# A minibinder against a Neisseria CdiI domain

Target, a CdiI C-terminal domain-containing protein from Neisseria: MFGIFFKDKGTSFDNGYGMHILASISLGEYVEELHIPIDYWGIEEYKNSWATSIADGIEKKQHSVLITSMHEPESLNFISTWIIYYDGEISYKSAFTYQ

Starting design, a 94-residue minibinder: NSPASAADIEEIVDLMKRIIGLLKQGPKMDKKEFKDAVEEFERAVRRAARRAKDPEGAEAELVRRYRELVEQVPPPVASEARALLSAIREAFRQ

Folding the sequences together gives this model.
Amino acid sequence: MFGIFFKDKGTSFDNGYGMHILASISLGEYVEELHIPIDYWGIEEYKNSWATSIADGIEKKQHSVLITSMHEPESLNFISTWIIYYDGEISYKSAFTYQ
Amino acid sequence: NSPASAADIEEIVDLMKRIIGLLKQGPKMDKKEFKDAVEEFERAVRRAARRAKDPEGAEAELVRRYRELVEQVPPPVASEARALLSAIREAFRQ
């Protein structure tokens, strides 16, 4: 199972660092929890971006960039991502991407 | 650990602390300082990987130090810091 899934029906909360939703990233048998900020992008923006990136990466046998932290561009100069590579055995990493 | 390996590890740990400190500031962080610190961190882990006489041991110690640092921060900050772990793993894969 590959993807990012919001937990507890997408319940959001203010954790002192802005509104966040708890989610999990599932990469085969690997599972990790993450906190996703939603002050700029909402749930539907993240879901649409993930679906598009996964479909494109698999179809083209390249990679998928899954955005896990989207901030207002003038606020922060980076976004957080998970990158899934499909060129052979599946591999992955978390990375900062600068805008 | 050799003296070079121990010094390399402490340099990387100091950089992780600096980056995590910046992440804790959120929108108030100095953006140039953040990018510079991350680039310096990436160079430092690659250098440590090249110099390590025991690369598996050095990687394990850096991962342990990373985990100690992120256990002490709020979960949203830990989620952002996850890229540091990936950079350590990638540098020692080669």
């Amino acid at each position: 199972m590959f993807g990012i899934f919001f937990k507890d029906k997408g319940t959001s909360f203010d954790n002192g660092y802005g509104m966040h939703i708890l989610a999990s990233i599932s990469l085969g048998e690997y599972v990790e929890e993450l906190h996703i900020p939603i002050d700029y992008w909402g749930i539907e923006e993240y879901k649409n971006s993930w679906a598009t990136s996964i479909a494109d990466g698999i179809e083209k046998k390249q990679h998928s960039v899954l955005i896990t932290s989207m901030h207002e561009p003038e606020s922060l100069n980076f976004i957080s991502t998970w990158i899934i590579y499909y060129d052979g055995e599946i591999s992955y990493k978390s990375a900062f991407t600068y805008q | 650990n050799s003296p070079a390996s121990a010094a390399d590890i402490e340099e990387i740990v100091d950089l992780m602390k600096r980056i995590i400190g910046l992440l804790k500031q959120g929108p108030k962080m100095d953006k140039k300082e953040f990018k510079d610190a991350v680039e310096e961190f990436e160079r430092a882990v690659r250098r440590a990987a090249r110099r390590a006489k025991d690369p598996e041991g050095a990687e394990a110690e850096l991962v342990r130090r990373y985990r100690e640092l992120v256990e002490q921060v709020p979960p949203p900050v830990a989620s952002e810091a996850r890229a540091l772990l990936s950079a350590i793993r990638e540098a020692f894969r080669q």

The site spans target strands bearing the aromatic residues F78, W82, F96 and Y98 and the charged E32 and K93, together with loops carrying Y17, H71 and L76. The binder meets it mainly through helices 2 and 4 and the loops leading into them. All structures and outcomes here are computed, so experiments might show different effects on binding.

Every change is in the binder, and each candidate is built on and compared with the current lead, initially the starting design.

## The fronts of helices 4 and 2

The first candidate, P76G, scores about level with the current lead. Near the start of helix 4, proline rests against target N15, H20 and H35. Glycine only grazes that patch, and binder P74 loses contact with target Y17. The proline ring appears dispensable here, but the change is not kept.

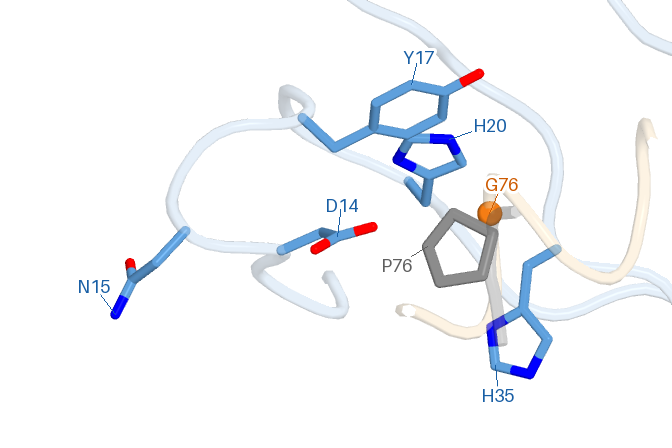
P76G beside target D14, N15, Y17, H20 and H35, with the old side chain gray, the new one orange and target residues blue. Only one of the repeated predictions is pictured each time, with dashes for its possible hydrogen bonds; the text counts only contacts that most of the models share.

With S79D + R82I, both in helix 4, predicted binding is far weaker. Aspartate keeps the serine's contacts and adds a hydrogen bond to target H35. Isoleucine still lies against target E32, W82 and S94, but cannot replace the arginine's salt bridge to E32 or its hydrogen bond to Y30. Binder E80 also loses hydrogen bonds to target H71 and S80. Removing a positive charge and adding a negative one near the target's E32 is a plausible cause, though neither change is tested alone.

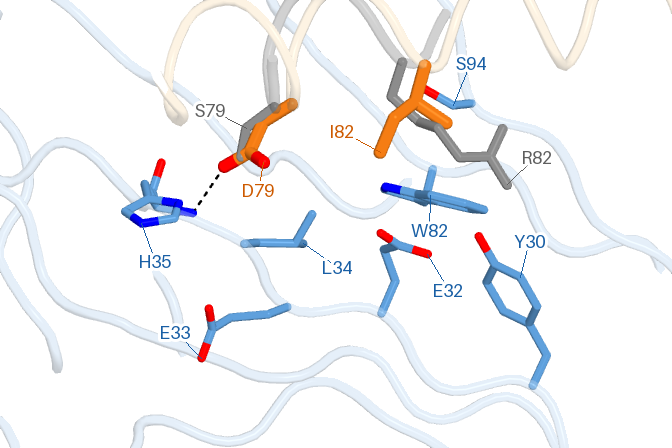
S79D + R82I with target Y30, E32, H35 and W82.

K31M + V77A scores far below the current lead. Lysine 31, in helix 2, had hydrogen-bonded to the backbone of target E74 and S75, while valine 77, in helix 4, had leaned on target Y17. Methionine lacks the lysine's amino group and alanine has less reach than valine. The candidate cannot be placed reliably on the target, so its contacts cannot show which loss matters.

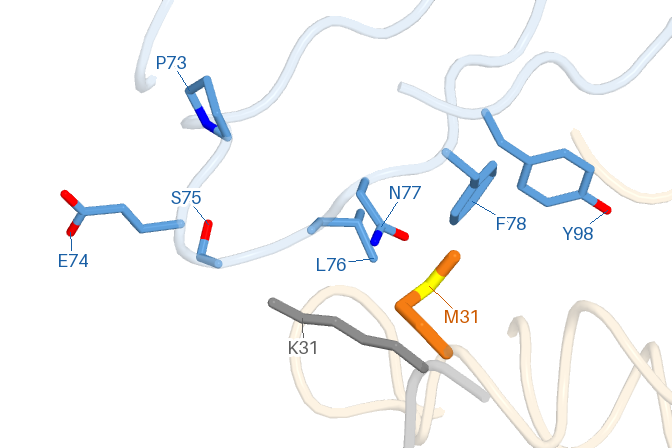
K31M near the target loop containing E74, S75, L76 and N77.

P75Y + P76G also gives much weaker predicted binding, again without a dependable bound structure. Both prolines had touched target H35. Because P76G alone is tolerated, suspicion falls on the tyrosine or on the combination. Removing both rings may leave the start of helix 4 too flexible, or tyrosine may be too bulky.

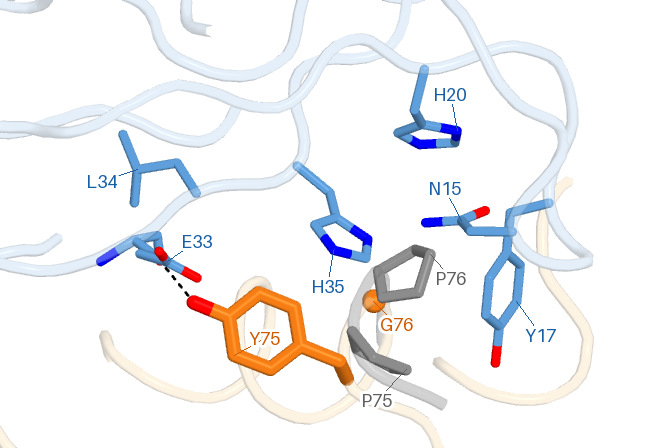
P75Y + P76G near target N15, Y17, H20 and H35.

## The loop before helix 2 and its neighbors

The candidate P27S + F34L falls far below the current lead. In the loop, proline 27 only brushes target S75 and L76, and serine makes no lasting contact. In helix 2, phenylalanine 34 sits against target F78, F96 and Y98, whereas leucine reaches only F78. Binder K31 also loses its hydrogen bonds to the backbone of target E74 and S75. Poorer coverage of the aromatic patch is the likelier explanation, but the serine may contribute.

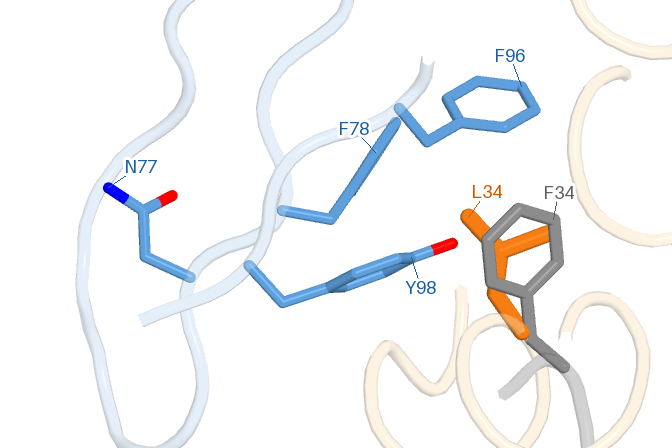
F34L with target N77, F78, F96 and Y98.

M29R strengthens predicted binding. The loop methionine had nestled against target L76 and F78, yet arginine merely skims F78. Elsewhere, binder I19 and L23 in helix 1 gain contact with target F96, and binder P27 meets target H71, while some contacts disappear, including that of binder F34 with target Y98. The benefit may come from a small resettling of the interface, since the arginine's own contacts do not account for it. This candidate becomes the current lead.

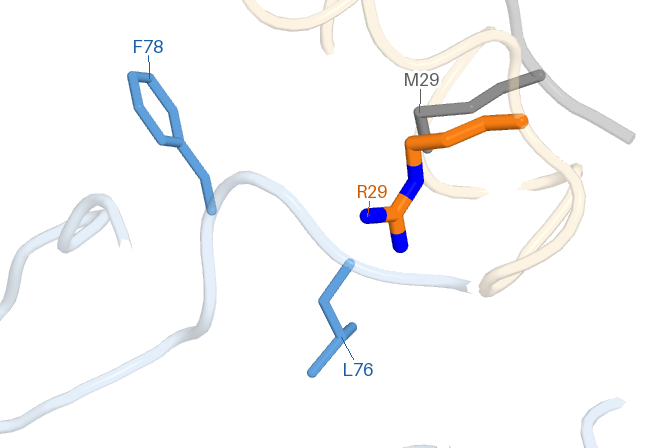
M29R beside target L76 and F78.

P27A + P76F scores below the new lead. Alanine preserves the contact with target H71. Phenylalanine keeps target H20 and H35 and exchanges N15 for Y17, but binder S79 loses its hydrogen bond to the backbone of target H35, and binder S86 parts from target K93. The larger ring may nudge helix 4 out of place, although a looser loop at position 27 could also be responsible.

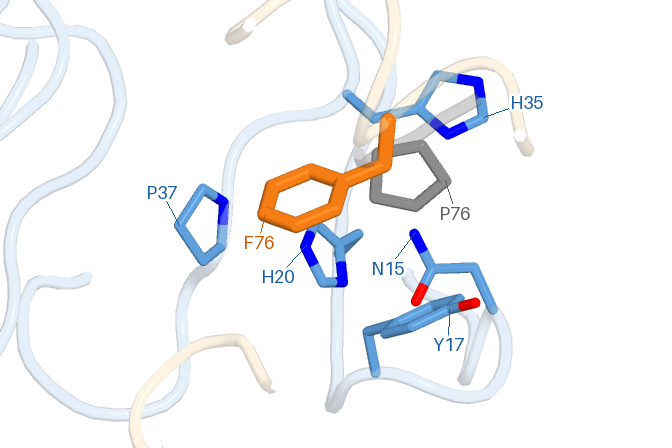
P76F among target N15, Y17, H20 and H35.

## Around target F96 and N77

Predicted binding drops sharply with I19M. Isoleucine in helix 1 touches target F96, while methionine finds no stable partner on the target and the binder settles in a different position. Binder L23 leaves target F96, L84 moves against it, and binder P27 trades target H71 for Y17. The compact, branched isoleucine may support the helical arrangement in a way that flexible methionine cannot.

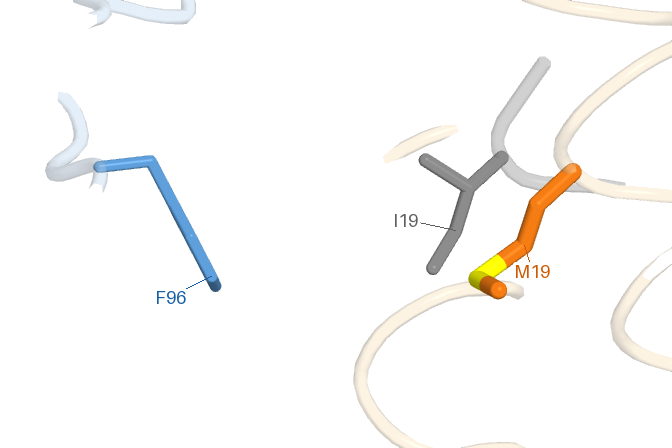
I19M and target F96.

L84A, in helix 4, scores below the current lead. Leucine and alanine alike make only glancing contact with target F96, and binder S86 loses its contact with target K93. These small differences explain little. The leucine may matter more for holding the binder's own helices together.

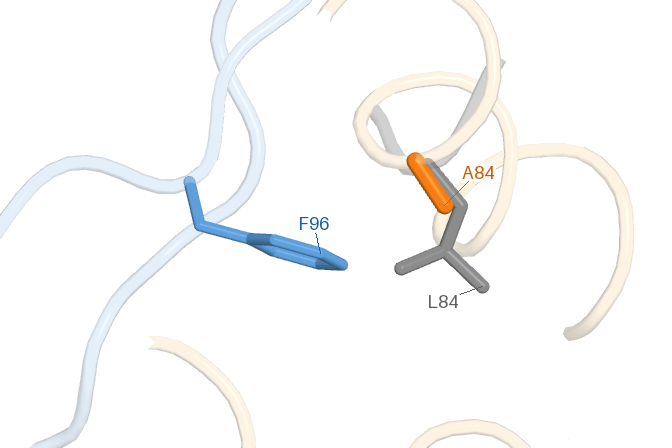
L84A and target F96.

For F34R, predicted binding is far weaker. In the current lead, the phenylalanine lies against both target F78 and F96. Arginine retains only F78, and binder I19 also loses target F96. A flexible, charged side chain seems a poor substitute for a flat ring on this nonpolar surface.

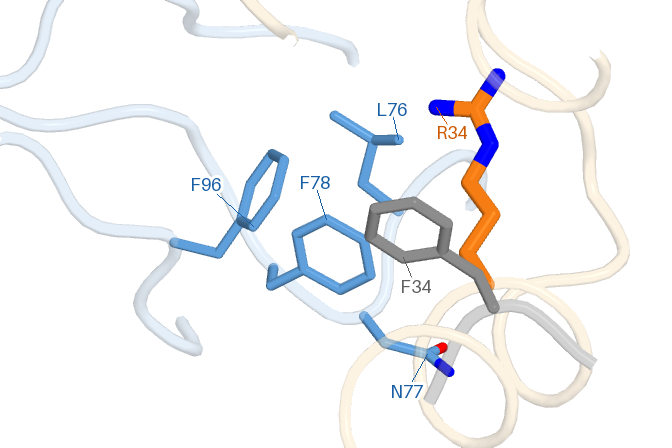
F34R with target L76, N77, F78 and F96.

F34K likewise lands far below the current lead. Lysine touches target F78 alone, and binder I19 again separates from target F96. Leucine, arginine and lysine all fail to reach F96 from position 34, which suggests that the ring's shape matters as well as its lack of charge.

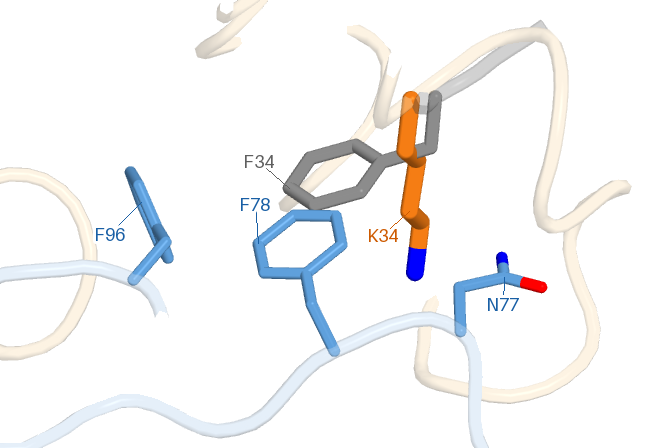
F34K with target N77, F78 and F96.

K31P leaves predicted binding essentially unchanged and is not carried forward. Proline gives up the lysine's hydrogen bonds with target E74 and N77 and makes only faint contact with S75 and N77. Binder R29 picks up target L76, while binder I19 and P76 lose target F96 and H20, respectively. Proline often fits the first turn of a helix, which may offset these losses. Lysine is evidently not essential, so its removal need not be what undermines K31M + V77A.

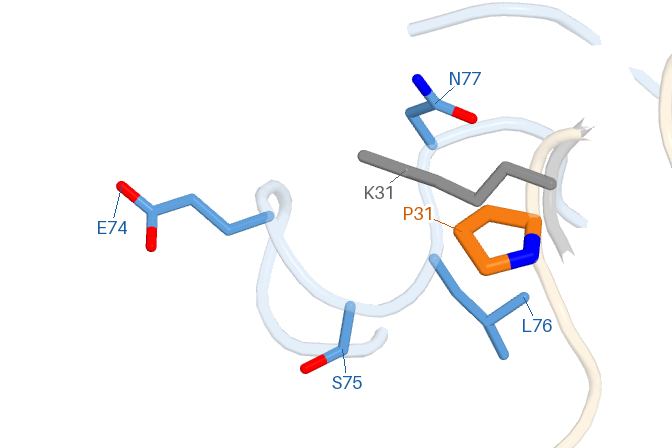
K31P beside target E74, S75, L76 and N77.

## Along the strands and at the rim

P75K + R82Q scores far below the current lead. Lysine preserves the proline's contact with target H35. Glutamine hydrogen-bonds to target E32, but forfeits the arginine's salt bridge and its contacts with target W82 and S94. Both candidates that replace binder R82 fare badly, consistent with a need for its length and charge. Each carries another change, however, and here the loss of proline 75 could matter too.

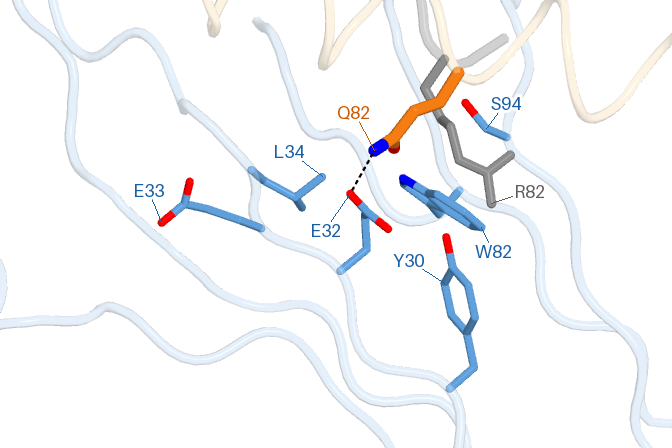
R82Q with target Y30, E32, W82 and S94.

K35Y + A83P yields stronger predicted binding. In helix 2, tyrosine meets target F78 and Y98 as lysine did, now offering a ring to these aromatic partners. In helix 4, proline loses the alanine's backbone hydrogen bond to target S94 but fits against S94, A95 and F96. Binder S79 draws close to target L34 and H35, binder P76 reaches target F13, and binder K31 releases target N77. Closer nonpolar packing may explain the gain, though it cannot be assigned to either change. Both enter the current lead.

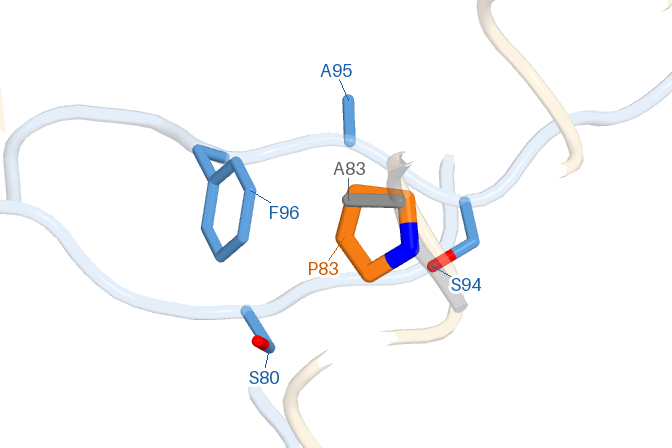
A83P against target S80, S94, A95 and F96.

E90K, farther along helix 4, weakens predicted binding. Glutamate forms a salt bridge with target K93, and lysine puts a positive charge beside that same residue. Binder K31 regains target N77 and binder P76 loses target F13, but turning attraction into repulsion is the simplest explanation.

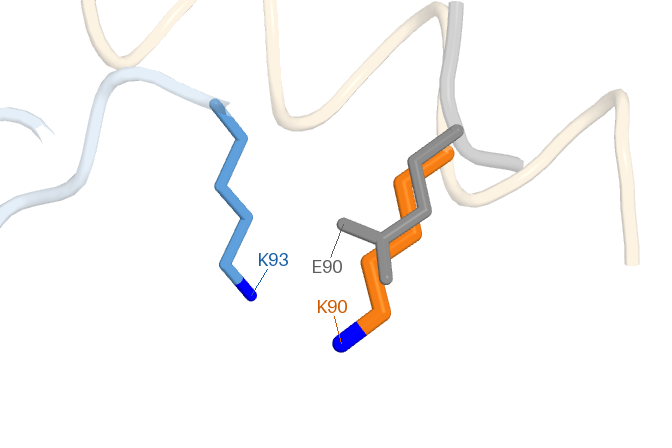
E90K and target K93.

P27E scores above the current lead and is kept. Glutamate maintains the loop proline's contacts with target H71 and L76 and adds a hydrogen bond to H71. Its carboxylate can accept a hydrogen bond from the histidine ring, which probably supplies the improvement.

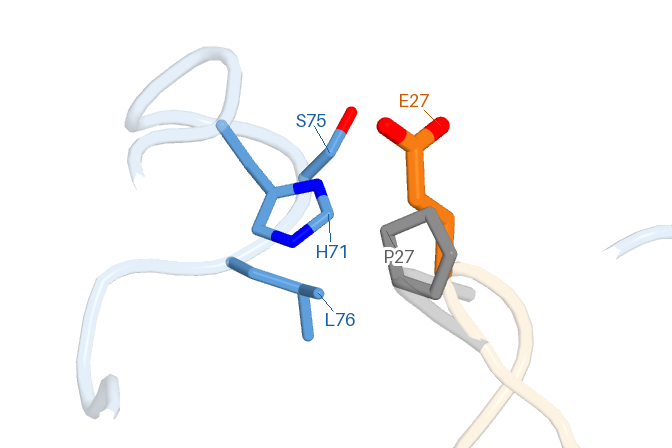
P27E with target H71, S75 and L76.

## The assembled interface

The best design combines P27E + M29R + K35Y + A83P. It scores far above the starting design, and its interface is modelled with confidence.

Final sequence: NSPASAADIEEIVDLMKRIIGLLKQGEKRDKKEFYDAVEEFERAVRRAARRAKDPEGAEAELVRRYRELVEQVPPPVASEARPLLSAIREAFRQ

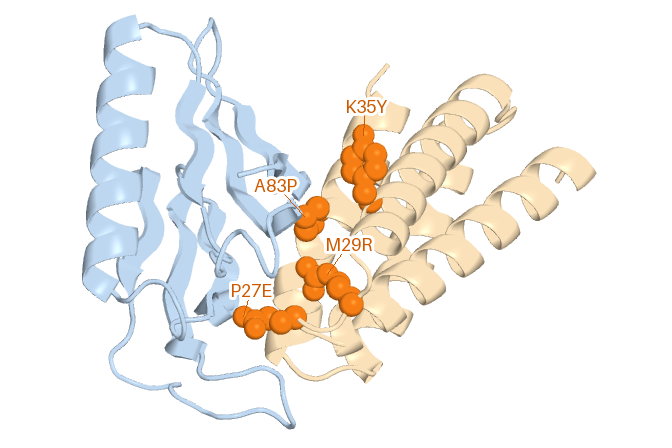
The final complex, with the target pale blue, the binder pale orange and side chains that differ from the start as orange spheres.

The predictions favor a binder that covers the target's aromatic patch of F78, F96 and Y98. Phenylalanine at binder position 34 is the best-supported requirement, accompanied by V38 and by Y35 and P83, which are favored as a pair. Isoleucine at 19 and leucine at 84 are worth retaining, possibly as structural support.

Around that patch, the favored polar side chains complement their partners: glutamate at binder 27 for target H71, glutamate at 90 for target K93 and, on less direct evidence, arginine at 82 for target E32. Arginine is preferred to methionine at binder 29. Binder P75, V77 and S79 line the target's Y17 and H35 region and are safest left alone, although none is tested singly. Binder positions 31 and 76 have some latitude, tolerating proline and glycine, respectively.

The predictions argue against positive side chains at binder 34 or 90, methionine at 19 and alanine at 84. More tentatively, they disfavor leucine at 34, bulky rings at 75 or 76, and giving up the charge at 82.